# Side-chain replacements in a nanobody against a YlxR family protein

The target is a YlxR family protein from Actinomycetes.

Target sequence: MVIRTCVGCRQRADKSTLVRVVARREGTEWSVLPDARGTLPGRGAYLHPSPECLDLAIRRRAFGRALRVEGRLTTDALGALFAQNQDQST

Starting nanobody, numbered sequentially along the chain: QVQLVESGGGLVQAGGSLRLSCAASGYTGKIRAYGWYRQAPGKERELVAGITNYTGFIYYADSVKGRFTISRDNAKNTVYLQMNSLKPEDTAVYYCAAYARLRYWTRYWGQGTQVTVSS

Here is the predicted structure of the unmutated complex.
Amino acid sequence: MVIRTCVGCRQRADKSTLVRVVARREGTEWSVLPDARGTLPGRGAYLHPSPECLDLAIRRRAFGRALRVEGRLTTDALGALFAQNQDQST
Amino acid sequence: QVQLVESGGGLVQAGGSLRLSCAASGYTGKIRAYGWYRQAPGKERELVAGITNYTGFIYYADSVKGRFTISRDNAKNTVYLQMNSLKPEDTAVYYCAAYARLRYWTRYWGQGTQVTVSS
Repeated sequence: MVIRTCVGCRQRADKSTLVRVVARREGTEWSVLPDARGTLPGRGAYLHPSPECLDLAIRRRAFGRALRVEGRLTTDALGALFAQNQDQST
Repeated sequence: QVQLVESGGGLVQAGGSLRLSCAASGYTGKIRAYGWYRQAPGKERELVAGITNYTGFIYYADSVKGRFTISRDNAKNTVYLQMNSLKPEDTAVYYCAAYARLRYWTRYWGQGTQVTVSS
């Protein structure tokens, strides 16, 4: 059992319950990408797969610090992964 | 208010190819990513491929890597799924999804297009 800290809520959890994320340089900014298999290179951080923990990490600007990157940073891939359905009954 | 319309589904023999299209309309300026999902009878809907609009990150499910290609045309607000080397296991209703950053990250669905792969 491997323990990691969620960068959103700052609670310790089994690594298997968290999503590993990495930063990739894309043009003039960084993208925070999900790494479900743990195979992407680079420094990683861990996050509960929930909109709440994503929001906490964004508000606390935790990704830049945890992933040791400077500059503009987008979380679109994570946002899409955790998005809420707009209309579930049409 | 985003509307998604899929097209390109149909019946194809195993080993064949199909190209799905999904056109987005309405308040498309907030769309940050697109995805293709599929749902076979008796199974849960699964994400097959995804692409982000501005950075171009692409995701594929393992079951389709090397066979399917997601792409998009920003000028047309359209996302595509090129499906090659089709197998009977790919038979499903395919749904386009669009993801917008509003107050919350919001996912919109298309109505679906049937893909049937005969052996």

All structures and outcomes here are computed predictions, and none comes from an experiment.

## Variant 1

In the starting design, the initial reference, CDR2 residue T52 rests against target D76 and A77, and CDR3 residue T106 against target Q86. What do T52V and T106D do together?

The modelled interface deteriorates, and the binder has no reliable placement. Losing a hydroxyl at 52 or adding a negative charge at 106 could be responsible.

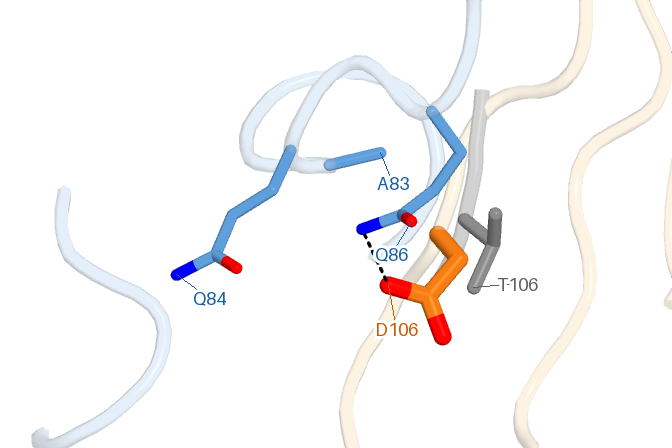
T106D near target A83, Q84 and Q86, with the old side chain gray, the new one orange and target residues blue. Only one of the repeated predictions is pictured each time, with dashes for its possible hydrogen bonds; only those that persist from model to model count as bonds in the text.

## Variant 2

The binder's F57, in CDR2, contacts target L33 and A77. Its R107, in CDR3, pairs backbone to backbone with target Q84 and Q86 and hydrogen-bonds to N85. How do F57T and R107N fare?

They bring a predicted loss, with the binding position uncertain. Both side chains shrink and may fall short of their partners, but their effects cannot be separated.

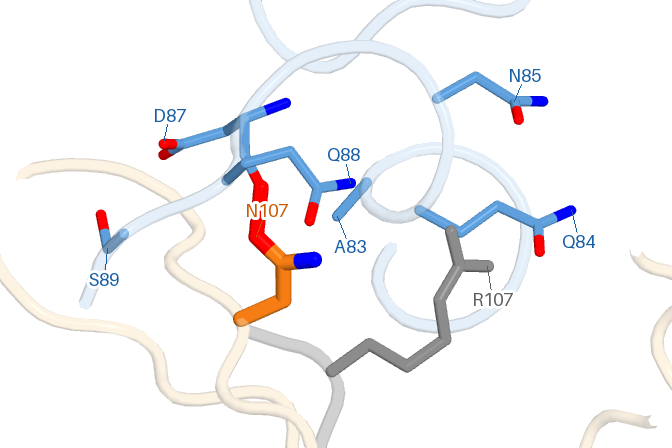
R107N beside target Q84, N85 and Q88.

## Variant 3

CDR3 residue Y108 lies against target Q86. What follows from Y108Q?

The modelled interface deteriorates, leaving no dependable arrangement to inspect. In this background, the ring may help steady CDR3 against the target's C-terminal tail.

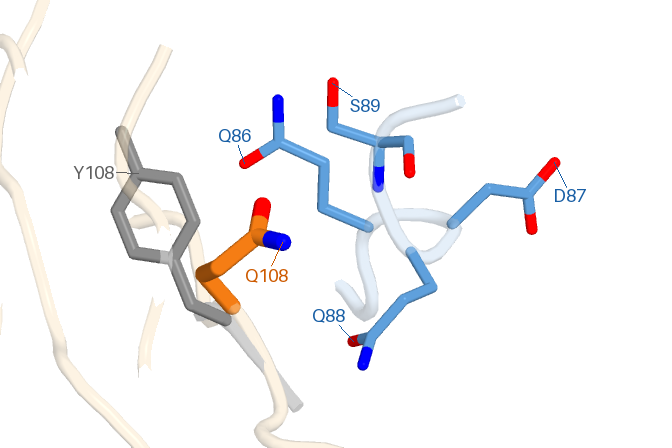
Y108Q beside target Q86, D87 and Q88.

## Variant 4

The binder's R107 runs along target Q84, N85 and Q86. What is the effect of R107M alone?

A loss is predicted, and the complex is poorly defined. Methionine is long and can still form backbone hydrogen bonds, so arginine's charged, hydrogen-bonding tip is probably what is missed.

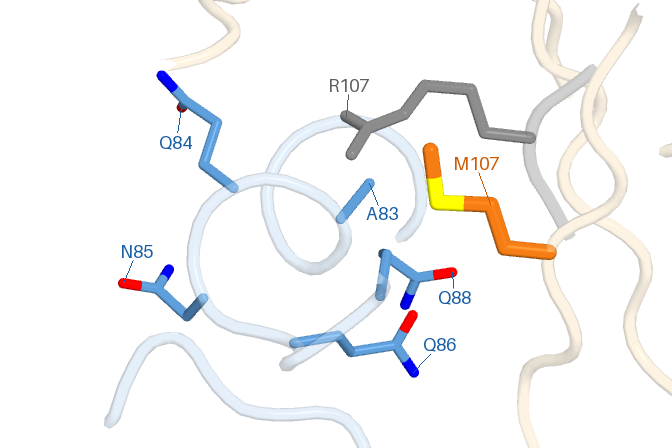
R107M with target A83, Q84, N85 and Q86.

## Variant 5

The binder's T106 touches target Q86. What happens with T106Y?

The modelled interface improves, and this variant becomes the reference. Y106 lies against target Q84, plausibly offering the glutamine a broader surface than threonine could. Elsewhere, binder Y104 reaches target P51, and binder R103 forms a salt bridge with target D55, though close to the like-charged R59. Binder R107 no longer nestles against target N85.

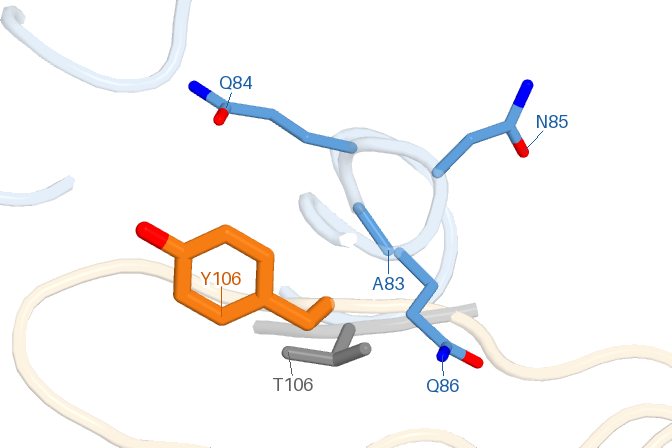
T106Y near target Q84 and Q86.

## Variant 6

With Y106 in place, the binder's Y108 still leans on target Q86. What does Y108Q do in this setting?

The prediction is essentially unchanged, and the reference stays. Q108 only grazes target Q86, while binder R101 gains a salt bridge to target D55. Since the same replacement was costly earlier, Y106 may make the loop less dependent on the ring at 108.

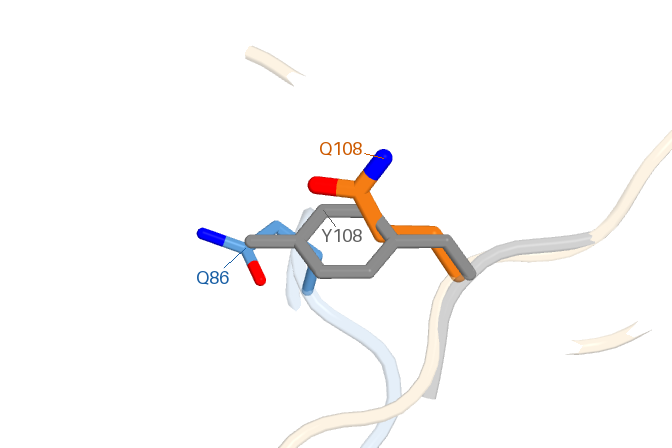
Y108Q next to target Q86.

## Variant 7

In CDR3, Y99 covers target A80 and A83, and Y104 meets target P51 and D55. How does the pair Y99L and Y104R perform?

The result is a predicted loss, with no trustworthy placement on the target. Two aromatic rings disappear at once, and either could account for it.

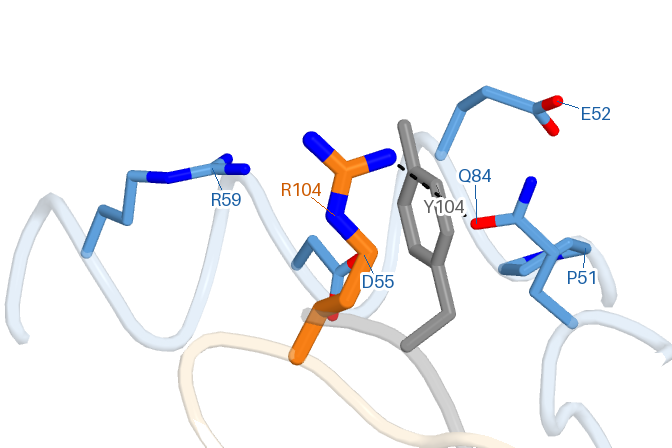
Y104R among target P51, E52, D55 and R59.

## Variant 8

The binder's Y104 sits against target P51 and D55. What does Y104R do by itself?

Again the modelled interface deteriorates and the binding position is unresolved. Although arginine might seem suited to the nearby acids, a flat ring probably fits the proline better. This replacement could explain the previous loss without any harm from Y99L.

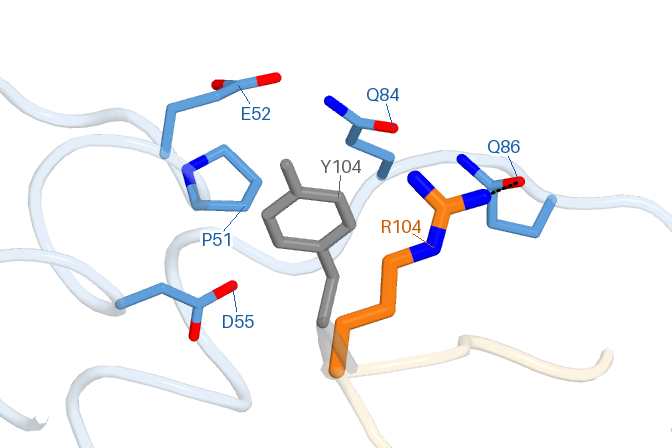
Y104R near target P51, E52 and D55.

## Variant 9

CDR2 residue T55 touches target E26 and E29 and hydrogen-bonds to S31, while binder Y99 covers target A80 and A83. What comes of T55N with Y99V?

A large predicted gain makes this the new reference. N55 keeps the bond to target S31 but leaves the glutamates, and V99 still contacts both alanines. Binder Y54 now hydrogen-bonds to target E29 and R72. Binder R103 moves away from target D55 and R59, and binder Y104 from target P51.

Valine may fit the small alanines more neatly, and asparagine may let CDR2 settle differently, but neither can be credited alone.

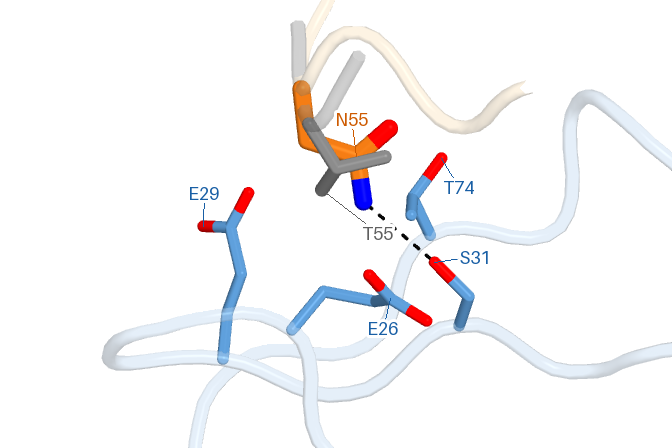
T55N with target E26, E29, S31 and T74.

## Variant 10

CDR1 residue A33 only brushes target A80. How does A33V affect the complex?

The modelled interface deteriorates even though contacts are added. V33 presses against target D76 and A80, and binder F57 picks up target R24, E26 and S31. The branched side chain may crowd the helix or shield the charged D76 from water.

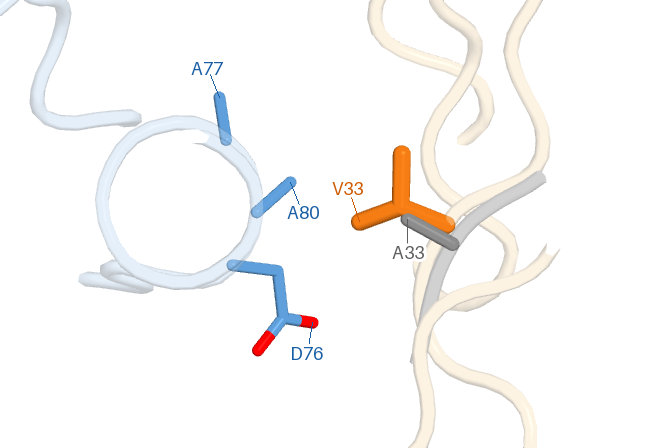
A33V facing target D76, A77 and A80.

## Variant 11

The binder's F57 contacts target L33 and A77, whereas its R103, in CDR3, now has no lasting partner on the target. What results from F57Y and R103G?

The modelled interface improves, and both replacements enter the reference. Y57 retains the old contacts and adds target R24. G103 has no lasting partner either, but neighbouring Y104 regains target P51 and hydrogen-bonds to E52. Glycine may free the loop to reposition that ring, and tyrosine may suit the polar edge near target R24, though their separate contributions are unknown.

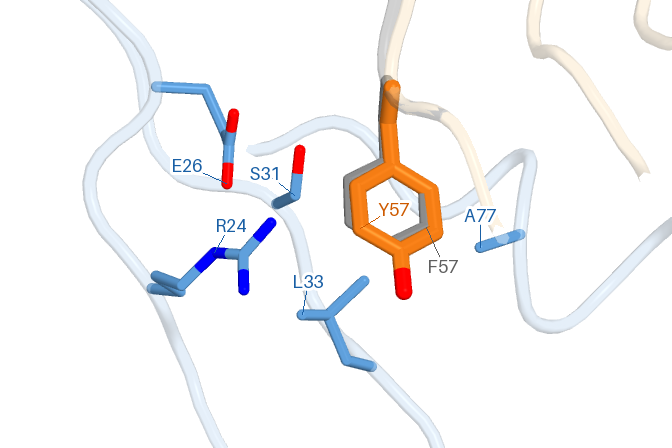
F57Y beside target R24, L33 and A77.

## Variant 12

CDR3 residue W105 contacts target P51, L54, D76, G79 and A83, hydrogen-bonds to D55 and pairs with the backbone of Q84. Binder Y108 rests on target Q86. What do W105H and Y108P produce?

They produce a large predicted loss and no credible binding arrangement. Histidine probably cannot span the two helices as tryptophan does, and proline could distort the backbone that follows the target's tail. Either or both may be responsible.

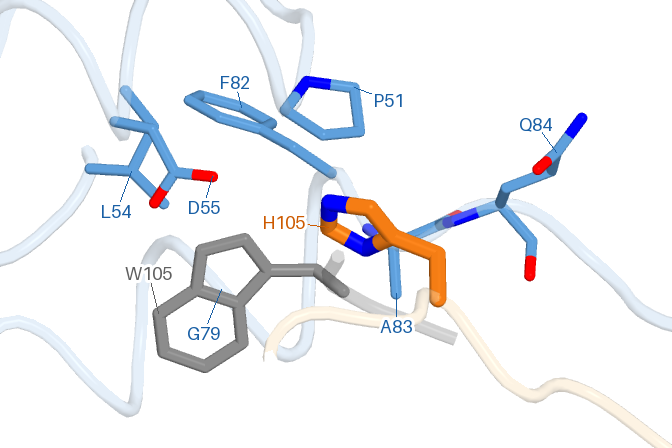
W105H, laid onto the reference pose, among target P51, L54, D55, G79 and A83.

## Variant 13

The binder's A33 skims target A80, and its Y54, in CDR2, contacts and hydrogen-bonds to target E29 and R72. How does A33V combined with Y54S turn out?

The modelled interface deteriorates sharply. V33 meets target D76 and A80, and S54 hydrogen-bonds to target D76 in place of the tyrosine's partners. Binder T52, Y57 and W105 lose contact with target D76, A77 and P51, respectively, although binder D62 gains a salt bridge to target R37. Valine may displace the binder, with the smaller serine less able to hold it in position.

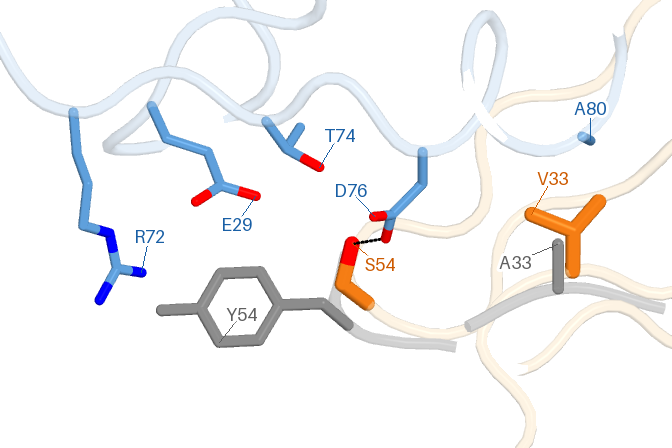
Y54S and A33V with target E29, R72, D76 and A80.

## Variant 14

Binder A33 sits lightly against target A80, and binder T52 against target D76 and A77. What happens when A33V accompanies T52I?

The predicted loss is large. V33 again contacts target D76 and A80, while I52 only skims target S31, T74, D76 and A77. Binder Y59 takes over target A77 from Y57, binder Y104 loses its packing with target E52, and binder W105 leaves target P51. Extra bulk against this helix probably shifts the binder.

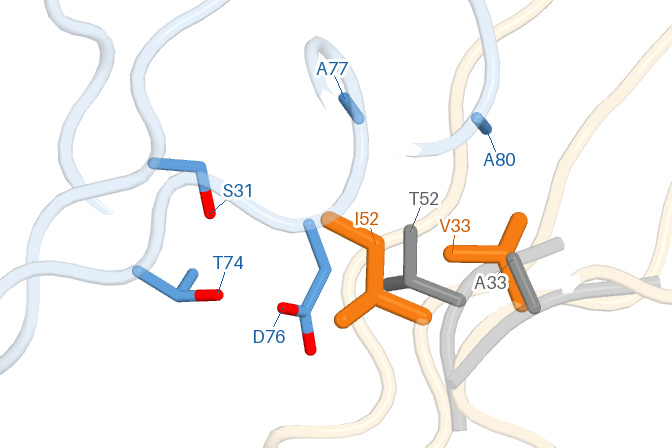
T52I and A33V near target T74, D76, A77 and A80.

## Variant 15

The binder's Y54 bridges target E29 and R72. What is the outcome of Y54S alone?

The modelled interface holds about level, and the reference keeps Y54. S54 hydrogen-bonds to target T74 and D76, while binder Y57 loses target R24 and binder Y106 loses target Q84. The new hydrogen bonds may compensate for those given up.

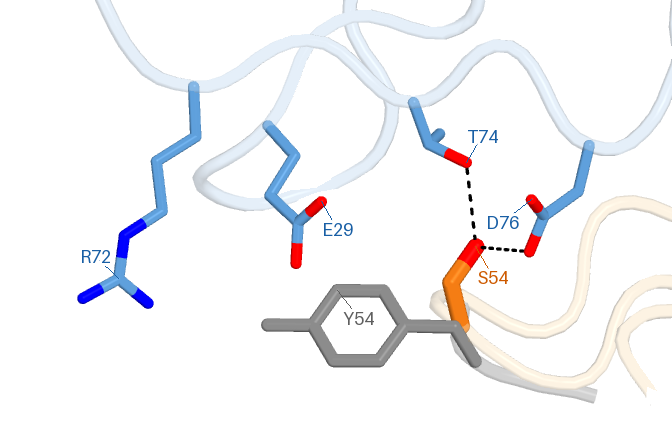
Y54S among target E29, R72, T74 and D76.

## Variant 16

The binder's T52 lies against target D76 and A77. How does T52I fare on its own?

It is enough for a large predicted loss. I52 touches the same residues, but binder Y57 loses target R24 and A77, and binder Y104 its packing with target E52. The salt bridge from binder D62 to target R37 reappears. This spot seems to need a small polar side chain, which also fits the loss in the variant containing T52V.

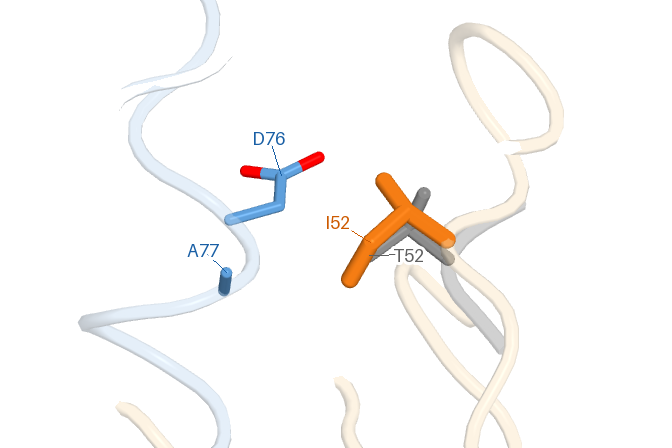
T52I against target D76 and A77.

## Variant 17

CDR1 residue G29 makes no persistent contact with the target, and binder Y54 bonds to target E29 and R72. What do G29F and Y54S do together?

Neither a gain nor a loss is predicted, so the reference stands. S54 again bonds to target T74 and D76. F29 finds no steady partner, which probably explains why its ring adds nothing.

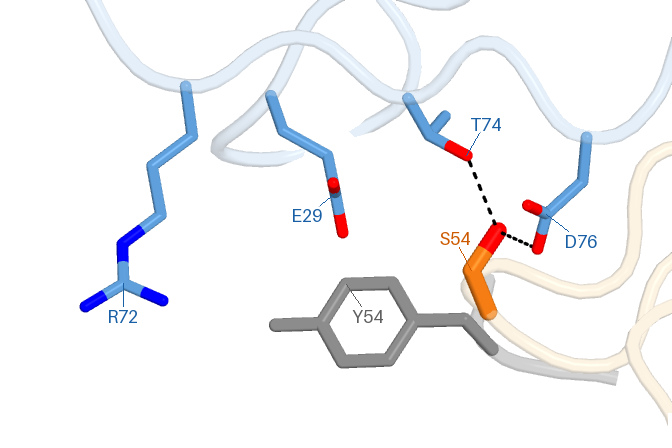
Y54S with target E29, R72, T74 and D76.

## Variant 18

In the reference that carries Y57 and G103, A33 still just grazes target A80. What does A33V alone do here?

The modelled interface deteriorates, as it did in the earlier background. V33 once more contacts target D76 and A80, supporting the inference that this space suits only a small side chain.

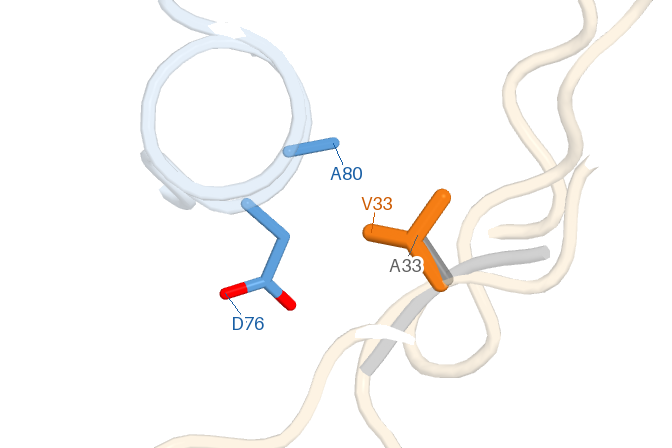
A33V beside target D76 and A80.

## What the predictions favor

The best design is variant 11, carrying T55N, F57Y, Y99V, R103G and T106Y. Its interface is confidently modelled and represents a large predicted gain over the start.

Final sequence: QVQLVESGGGLVQAGGSLRLSCAASGYTGKIRAYGWYRQAPGKERELVAGITNYNGYIYYADSVKGRFTISRDNAKNTVYLQMNSLKPEDTAVYYCAAVARLGYWYRYWGQGTQVTVSS

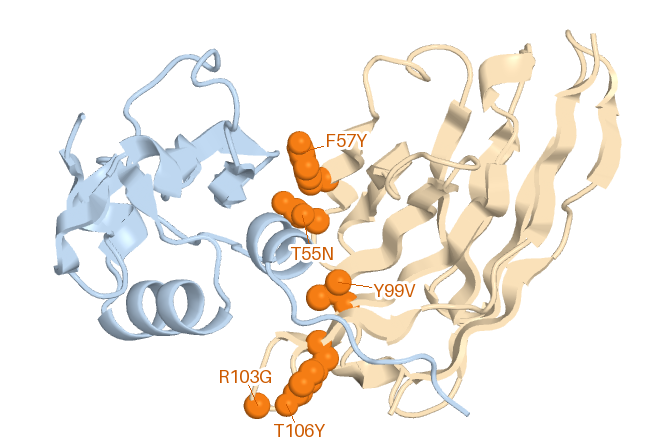
The final complex, with the target pale blue, the binder pale orange and side chains that differ from the start as orange spheres.

Along the target helix bearing D76, A77 and A80, the predictions favor compact binder residues: alanine at 33 and threonine at 52, beside the salt bridge from binder R32 to target D76. Valine at 99 and asparagine at 55, which bonds to target S31, are favored as a pair.

Aromatic binder residues cover the broader surfaces. W105 spans two target helices, Y104 meets target P51 and E52, Y106 lies along target Q84 and Q86, and Y57 reaches target R24, L33 and A77. The last was favored together with glycine at 103.

At the target's tail, the models favor arginine at binder position 107. In the final design it pairs with the backbone of target Q84 and Q86 and hydrogen-bonds to N85 and to the backbone of A80, L81 and A83. Binder position 54 accepts tyrosine or serine, and 108 tolerates glutamine once Y106 is present.

The predictions argue against added hydrophobic bulk at binder positions 33 and 52, arginine at 104, methionine at 107, and combining W105H with Y108P. Extra contacts alone do not ensure a better modelled interface.